# A nanobody interface on a bacterial lipoyl-binding domain-containing protein

The surface covered by the binder is a stretch of β-strands and adjoining loops on a bacterial lipoyl-binding domain-containing protein, where aliphatic side chains lie among polar and charged ones. The binder is a 113-residue nanobody (VHH). Every structure and outcome described here is computed, and none is measured.

Target sequence: MNEQNLWIDETDGVVTLGLTSEAQEELGKINFVTFPEIGAVLQKGEAFIEMEAEKAVIEYVAPLSGTVLEINEEAKNNPAVLDSEDVKQAWLVRLQKA

Starting nanobody sequence: EVQLVESGGGVVQPGGSLRLSCVASRIILSPSPRAWYRQTPGNQRDWLATITGEGVTFYADSVKGRFTVSRDNAKNTVYLQMNSLRPEDTALYYCRDISTQYWGQGTLVTVSS

The predicted pose of the binder on its target:
Amino acid sequence: MNEQNLWIDETDGVVTLGLTSEAQEELGKINFVTFPEIGAVLQKGEAFIEMEAEKAVIEYVAPLSGTVLEINEEAKNNPAVLDSEDVKQAWLVRLQKA
Amino acid sequence: EVQLVESGGGVVQPGGSLRLSCVASRIILSPSPRAWYRQTPGNQRDWLATITGEGVTFYADSVKGRFTVSRDNAKNTVYLQMNSLRPEDTALYYCRDISTQYWGQGTLVTVSS
């Protein structure tokens, strides 16, 4: 599932989601991000992140079901981290896969 | 590089208790979530519990009420208190740092019937 320009990395049942460079180009400078609560149980297709950016306001949906284990707190406080050329730094959440 | 070392495993009778420890050998500048998993031969690792850097805890239904995860950030240690142990709790128990995704080596828990 690649409809939202999110990269997905799964290691031993923990899924990390982040912005691809394509998503970064489409959004421009990111001004605000609304993250899910740690511990939230997400269902596949459920809206879980809203971004307000220079070129767009976008809502991302969960590509799989899981429990939020961690959010990118650095990006919560400083959204510019999500504009990083190293897309691994533009991670959003880590989920325990359902 | 973060190294995680689990300890506290052993042999215990059903109904008994054990406390596992997970020590990070290097200080993480920002406390990250740590999770406990267990694995029996031929099976995937099962998630048991997670504790956030802030101390918020989450549990799998299979251990809720019997297991308690806690942390001591001054010691870079996360604990798993296991009570009311059952033979099906016999497994190799792993600690995992969620931010770095590193695993410890595991500590064996055997609940003998």

Residues are numbered sequentially along each chain, without an antibody numbering scheme. Each candidate is made from the current lead, initially the starting nanobody, and compared with it. Replacements always refer to the binder.

## The loops over target V14, L69 and E70

The first candidate carries I98L/S99V in CDR3. Binder I98 rests against target V14, L69 and R94, while binder S99 hydrogen-bonds to target E70. Predicted affinity falls, and the variant has no reliable placement on the target. Valine cannot make serine's hydrogen bond and leucine branches differently from isoleucine, so either change could be responsible.

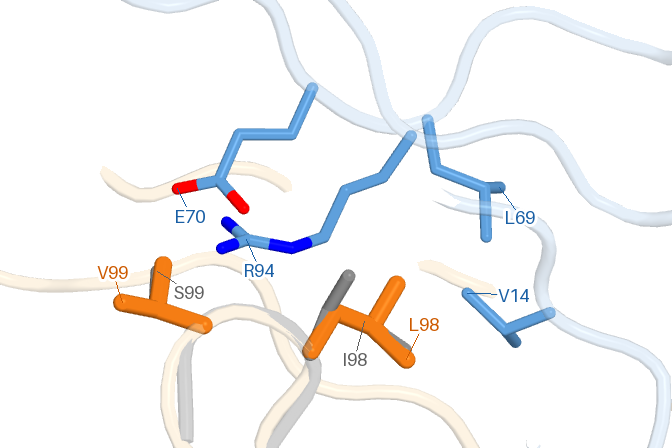
I98L/S99V overlaid on the earlier pose beside target V14, L69, E70 and R94, with old side chains in gray, new ones in orange and target residues in blue. Only one of the repeated predictions is pictured each time, with dashes for its possible hydrogen bonds; the description keeps to bonds found in a majority of the models.

S32R replaces a CDR1 serine that has no consistent target contact. This candidate is expected to be a weaker binder, and its binding mode is uncertain. No lost contact accounts for this, although a long, charged side chain might disturb the loop next to binder P33, which touches target E70.

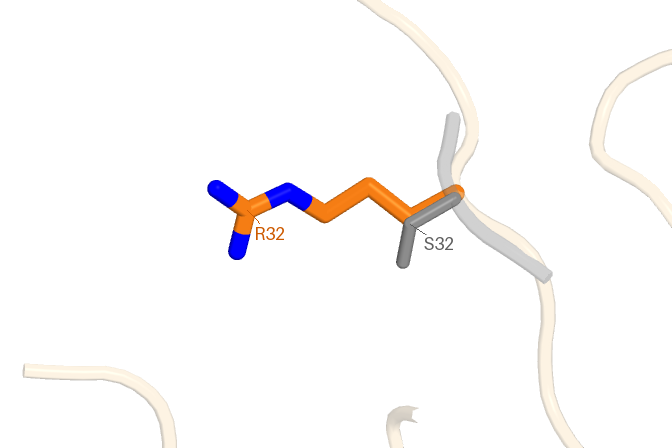
S32R overlaid on the earlier pose, with no target residue near enough to draw.

T57L alters a CDR2 threonine that also lacks a stable target contact. Predicted affinity is essentially unchanged, and the replacement is not kept. The leucine stays clear of the target too, while binder T52 gains contact with target I38. Added hydrophobicity appears to offer little where it has no partner.

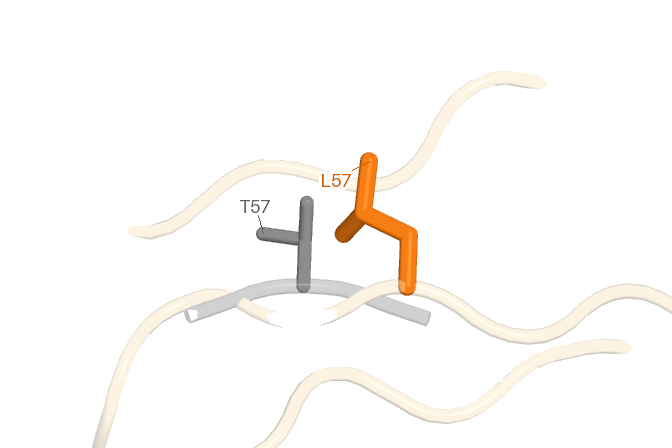
T57L, with no target residue within drawing range.

F58K/I98K puts lysines at two hydrophobic positions: binder F58 lies against target I38 and G39, and binder I98 against target V14, L69 and R94. The pair underperforms in silico and yields no dependable complex. Although the target is acidic overall, these patches are largely nonpolar, and burying a charge against either is probably costly.

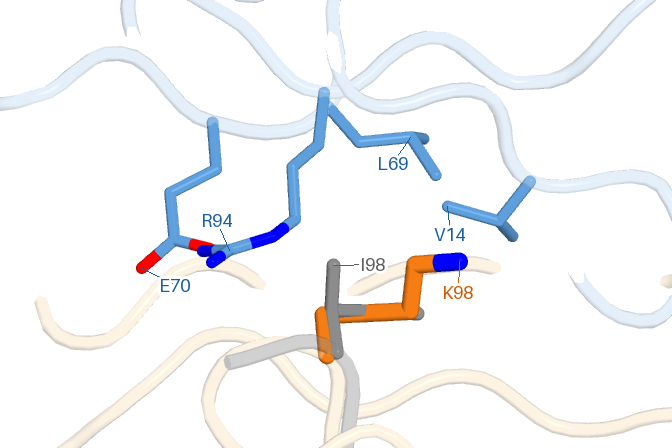
I98K overlaid on the earlier pose, near target V14, L69, E70 and R94.

P33L/S99N changes two binder residues that meet target E70, the CDR1 proline by packing and the CDR3 serine by a hydrogen bond. The predicted effect is negative, with no well-defined pose. Leucine lacks proline's backbone constraint, and asparagine places its polar group farther out than serine does. Their contributions cannot be separated.

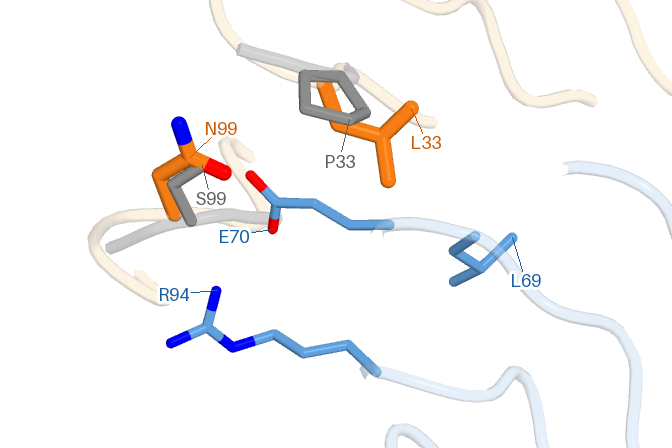
P33L/S99N overlaid on the earlier pose, with target L69, E70 and R94.

T52W/Q101K acts on two marginal contacts. Binder T52 grazes target I38 and L69, and binder Q101 lightly touches target T11, T16 and R94. The combination is computed to be unfavorable, and its orientation on the target is unresolved. Tryptophan may be too large for the space, or lysine may be repelled by target R94.

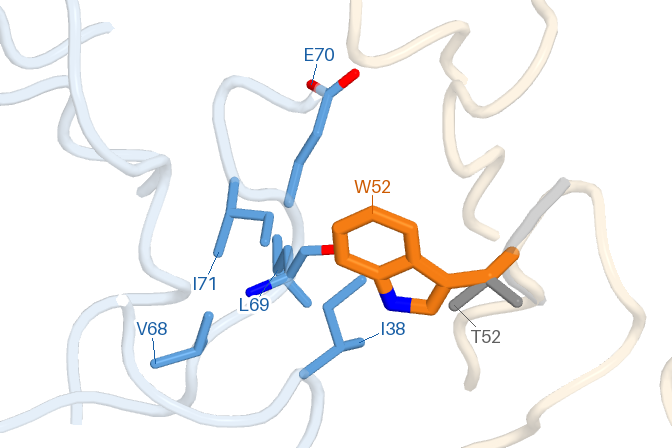
T52W overlaid on the earlier pose, among target I38, V68, L69, E70 and I71.

P33Y, made alone, exchanges the binder proline resting on target E70 for an aromatic residue. Predicted affinity falls, and no trustworthy pose emerges. Here the loss belongs to position 33, which suggests that the compact ring, its hold on the CDR1 backbone, or both suit this spot.

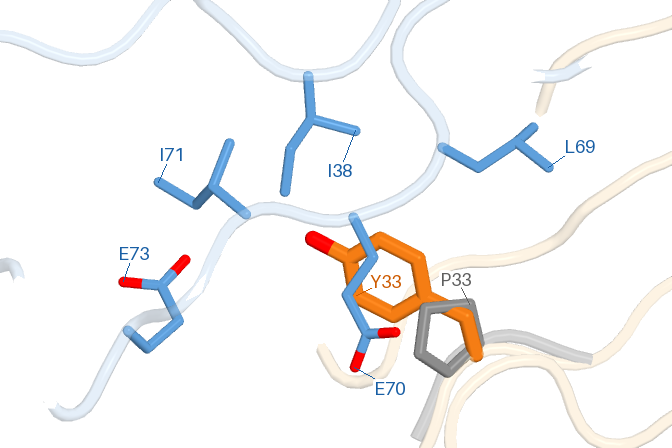
P33Y overlaid on the earlier pose, near target I38, L69, E70, I71 and E73.

R96N/S99R removes an arginine from one CDR3 position and introduces one at another. Binder R96 hydrogen-bonds to the backbone of target T11 and D12 and lies against target V14, while binder S99 bonds to target E70. A weaker binder is expected, with no settled binding geometry. Asparagine probably lacks the reach of the original arginine, and the new arginine, despite complementing the charge of target E70, may not fit in serine's place.

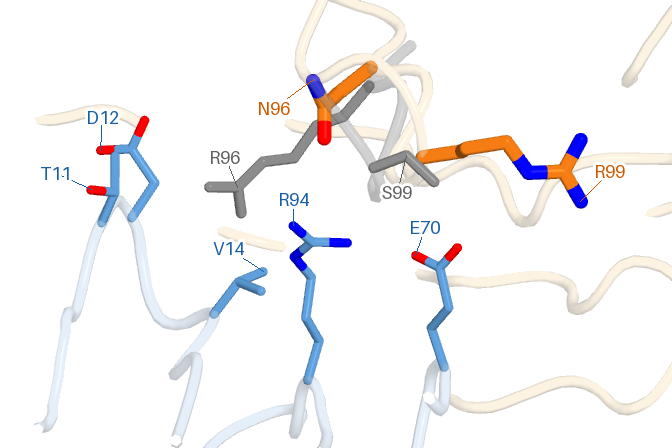
R96N/S99R with target T11, D12, V14, E70 and R94.

## The edges near target T11 and G39

Q101D places an acid in CDR3, where the glutamine only brushes target T11, T16 and R94. Predicted affinity rises, and this candidate becomes the current lead. The aspartate keeps just a light contact with target T11, and the gains appear elsewhere: binder P33 meets target L69, binder Y37 settles against target D12, and binder W47 hydrogen-bonds to target Q96. A shorter, negative side chain near target R94 may let the nanobody seat better. No salt bridge to that arginine is seen, however, so the explanation is tentative.

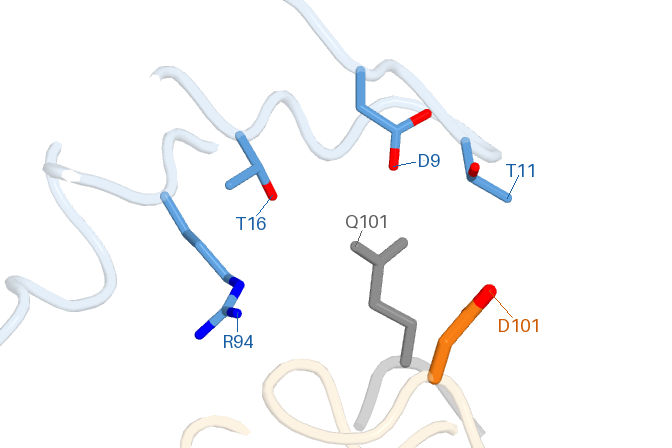
Q101D with target D9, T11, T16 and R94.

G53N/F58V changes two CDR2 residues. Binder G53 has no regular partner, whereas binder F58, in the current lead, covers target G39, T67 and L69. The candidate outperforms by a wide margin in silico, and both replacements join Q101D in the current lead. Binder N53 makes no lasting target contact, V58 retains only target T67, and binder V56 now reaches target G39. Removing the bulky ring may let CDR2 lie closer to the target, but asparagine could also reshape the loop, so neither replacement can take the credit alone.

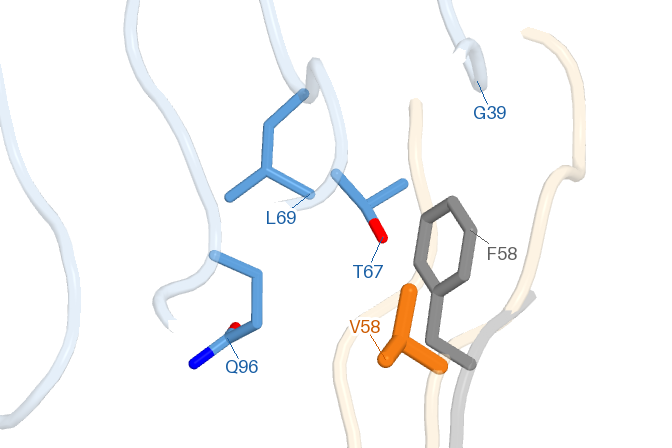
F58V with target G39, T67, L69 and Q96.

## The L69–E70 strand and its neighbours

S99D substitutes a carboxylate for the binder hydroxyl that bonds to target E70. The predicted effect is strongly negative. The aspartate forms a salt bridge with target R94 but also sits close to the like charge of target E70. The nanobody shifts, and binder V56 loses target G39. Trading a hydrogen bond for repulsion apparently costs more than the new ion pair returns.

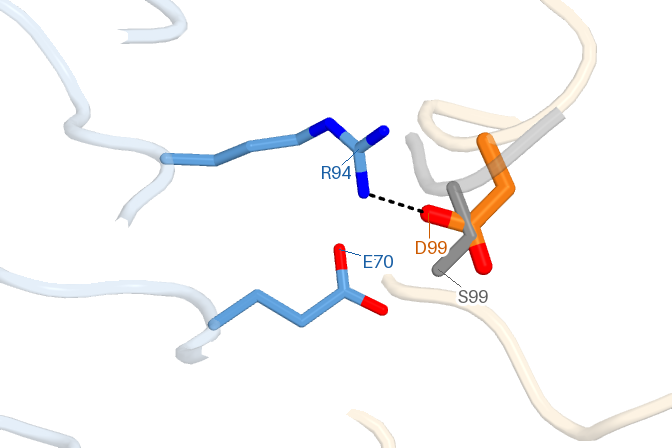
S99D with target E70 and R94.

P33E/R96D introduces two acids. Binder P33 now lies against target L69 and E70, and binder R96 bonds to the target T11 backbone while contacting target T11 and V14. Predicted affinity falls steeply, and the complex cannot be modelled reliably. The new charges would approach target E70 and D12, respectively, so repulsion may compound the loss of the original contacts.

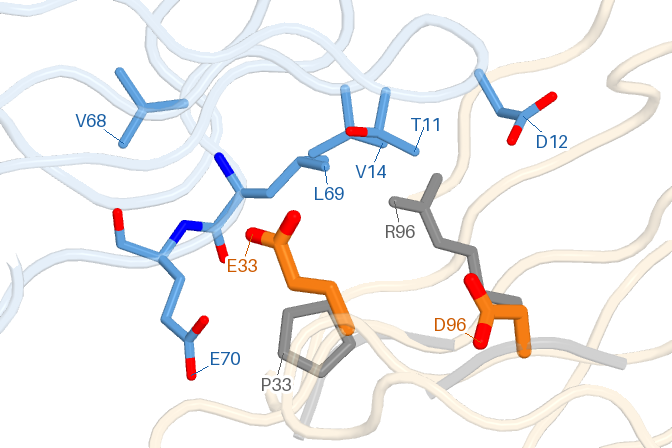
P33E/R96D overlaid on the earlier pose, with target T11, D12, V14, V68, L69 and E70.

T50R/T52R lengthens two CDR2 side chains. Binder T50 contacts target L69 and hydrogen-bonds to target Q96, and binder T52 sits against target I38 and L69. This candidate is expected to be a much weaker binder and has no convincing pose. The threonines fit against aliphatic side chains, where one or both arginines probably find too little room and poor solvation for their charge.

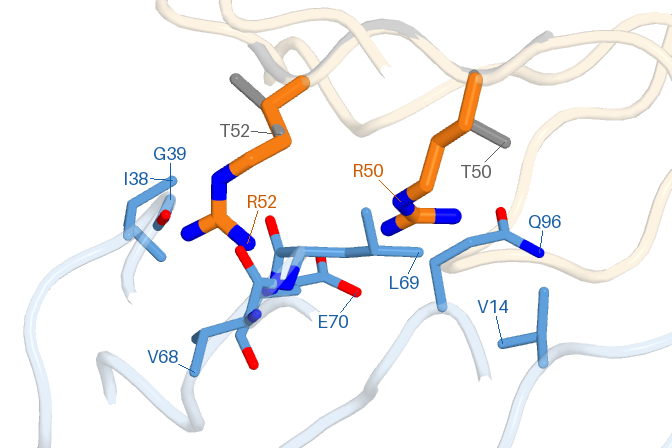
T50R/T52R overlaid on the earlier pose, with target residues including I38, L69, E70 and Q96.

R96N/I98S shortens two binder residues that cover target V14, the arginine also engaging target T11. The change is computed to be highly unfavorable, leaving the binding mode undetermined. Small polar residues would probably leave the target valine poorly covered and the T11 backbone out of reach, though the share of each replacement is unknown.

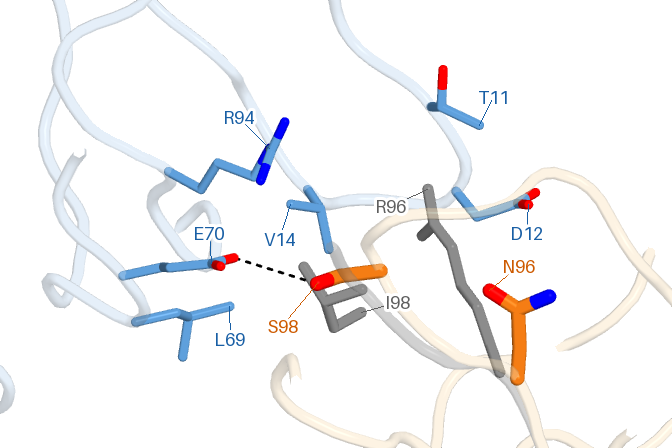
R96N/I98S with target T11, D12, V14, L69, E70 and R94.

P33Y/S99T alters the binder proline against target L69 and E70 together with the binder serine bonded to target E70. The candidate greatly underperforms in silico and cannot be placed with confidence. Threonine preserves a hydroxyl but adds a methyl group. Because P33Y alone is already unfavorable in the starting design, this result does not establish whether threonine is tolerated.

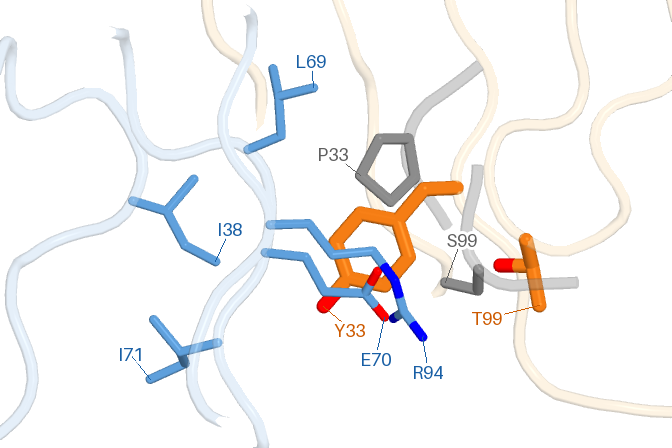
P33Y/S99T overlaid on the earlier pose, with target I38, L69, E70, I71 and R94.

S32P replaces a CDR1 serine that, in the current lead, just skims target E70. Predicted affinity falls. The proline makes the same faint contact, so the contacts do not explain the decline. Since arginine here is also unfavorable, serine may matter chiefly for the conformation of the loop.

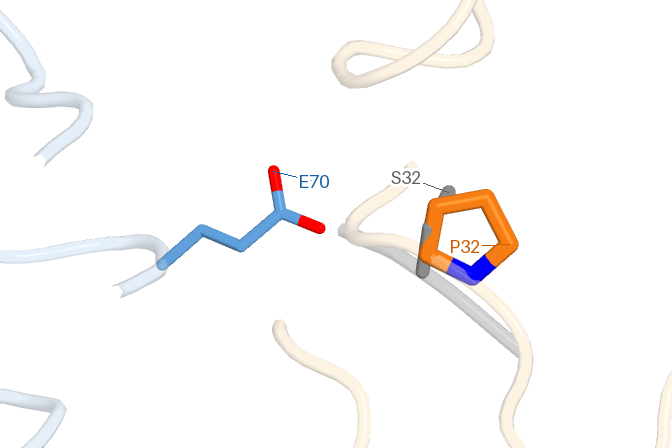
S32P beside target E70.

## The patches at target V14 and I38

V56L/R96L installs two leucines. Binder V56 rests on target G39, and binder R96 contacts target T11 and V14 and bonds to the T11 backbone. The predicted effect is negative and large. Binder L56 still meets target G39, whereas L96 has no persistent target contact. This points toward position 96, where leucine has neither arginine's length nor its hydrogen-bond donors, although a cost at position 56 is not excluded.

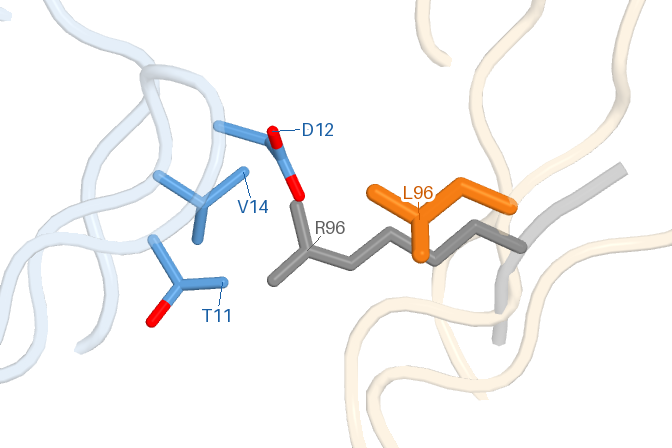
R96L with target T11, D12 and V14.

I98L, on its own, swaps the binder isoleucine against target V14 for its isomer. A much weaker binder is expected, and no credible pose remains. Size and hydrophobicity are conserved, so the likely cause is shape: the β-branched isoleucine may fit the target valine or support CDR3 in a way leucine cannot. The same replacement may have contributed to the decline with I98L/S99V.

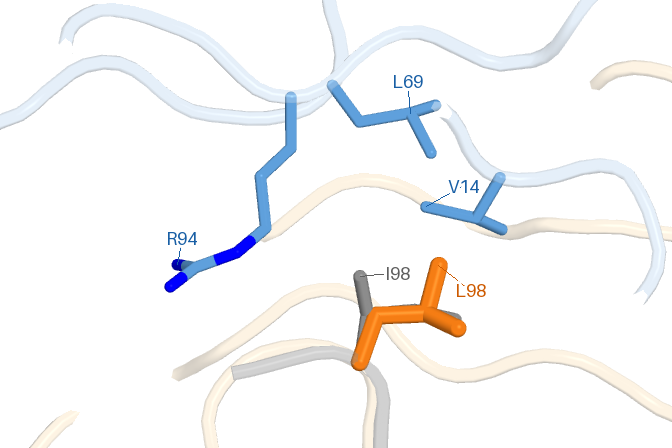
I98L overlaid on the earlier pose, near target V14, L69 and R94.

T52G/R96P removes the binder threonine side chain lying against target I38 and L69, along with the binder arginine at target T11 and V14. Predicted affinity falls sharply. Binder G52 only grazes target L69 and E70, P96 makes no sustained contact, and the nanobody moves. In the new pose, binder N53 forms a backbone hydrogen bond with target E70, V56 meets target I38, and I98 meets target T11. Binder R45 loses its salt bridge to target D12, however, and binder W47 and S99 lose their hydrogen bonds to target Q96 and E70. The new contacts appear to be poor substitutes for that polar network.

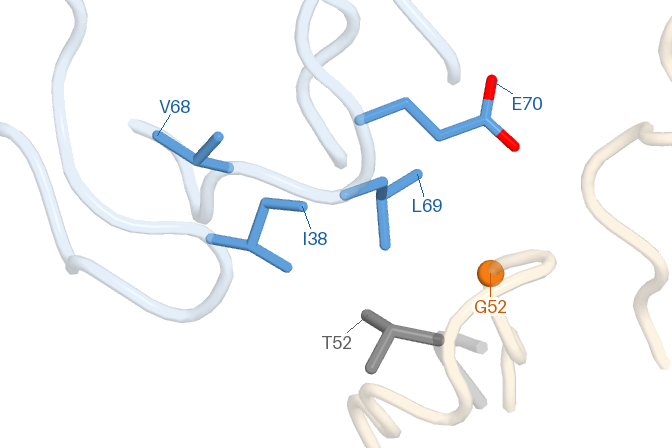
T52G with target I38, V68, L69 and E70.

## The complete interface

The best design carries G53N/F58V/Q101D. It is expected to be a much stronger binder than the starting nanobody, and its interface is modelled with confidence.

Final nanobody sequence: EVQLVESGGGVVQPGGSLRLSCVASRIILSPSPRAWYRQTPGNQRDWLATITNEGVTVYADSVKGRFTVSRDNAKNTVYLQMNSLRPEDTALYYCRDISTDYWGQGTLVTVSS

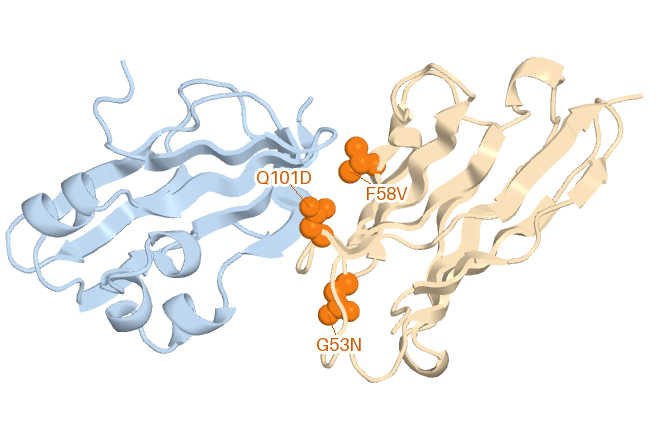
The whole final complex, with the target in pale blue, the binder in pale orange and side chains that differ from the start as orange spheres.

The predictions favor compact, closely fitted side chains over the target's nonpolar patches. These are binder P33 at target L69 and E70, binder T50 and T52 around target L69 and I38, and binder V56 and V58 at target G39 and T67. Target V14 is best served by isoleucine at binder position 98, where even leucine is unfavorable. The valine at position 58 is supported only in combination with binder N53.

Polar contacts surround this packing. The models favor a small, neutral hydrogen-bond donor at binder position 99 for target E70, and a long arginine at position 96 to reach the target T11 backbone across V14, although that arginine is never replaced alone. The framework also contributes, in contacts that no replacement tests directly: binder Y37, R45 and W103 gather around target D12, and binder W47 joins T50 in bonding to target Q96. Away from the main contacts, aspartate is preferred over glutamine at binder position 101, and serine over arginine or proline at 32.

The predictions argue against an acid facing target E70, bulky or charged residues over the aliphatic patches, and shortening the side chains that cover target V14. They favor preserving the fit and the existing hydrogen bonds over adding positive charge merely because the target is acidic.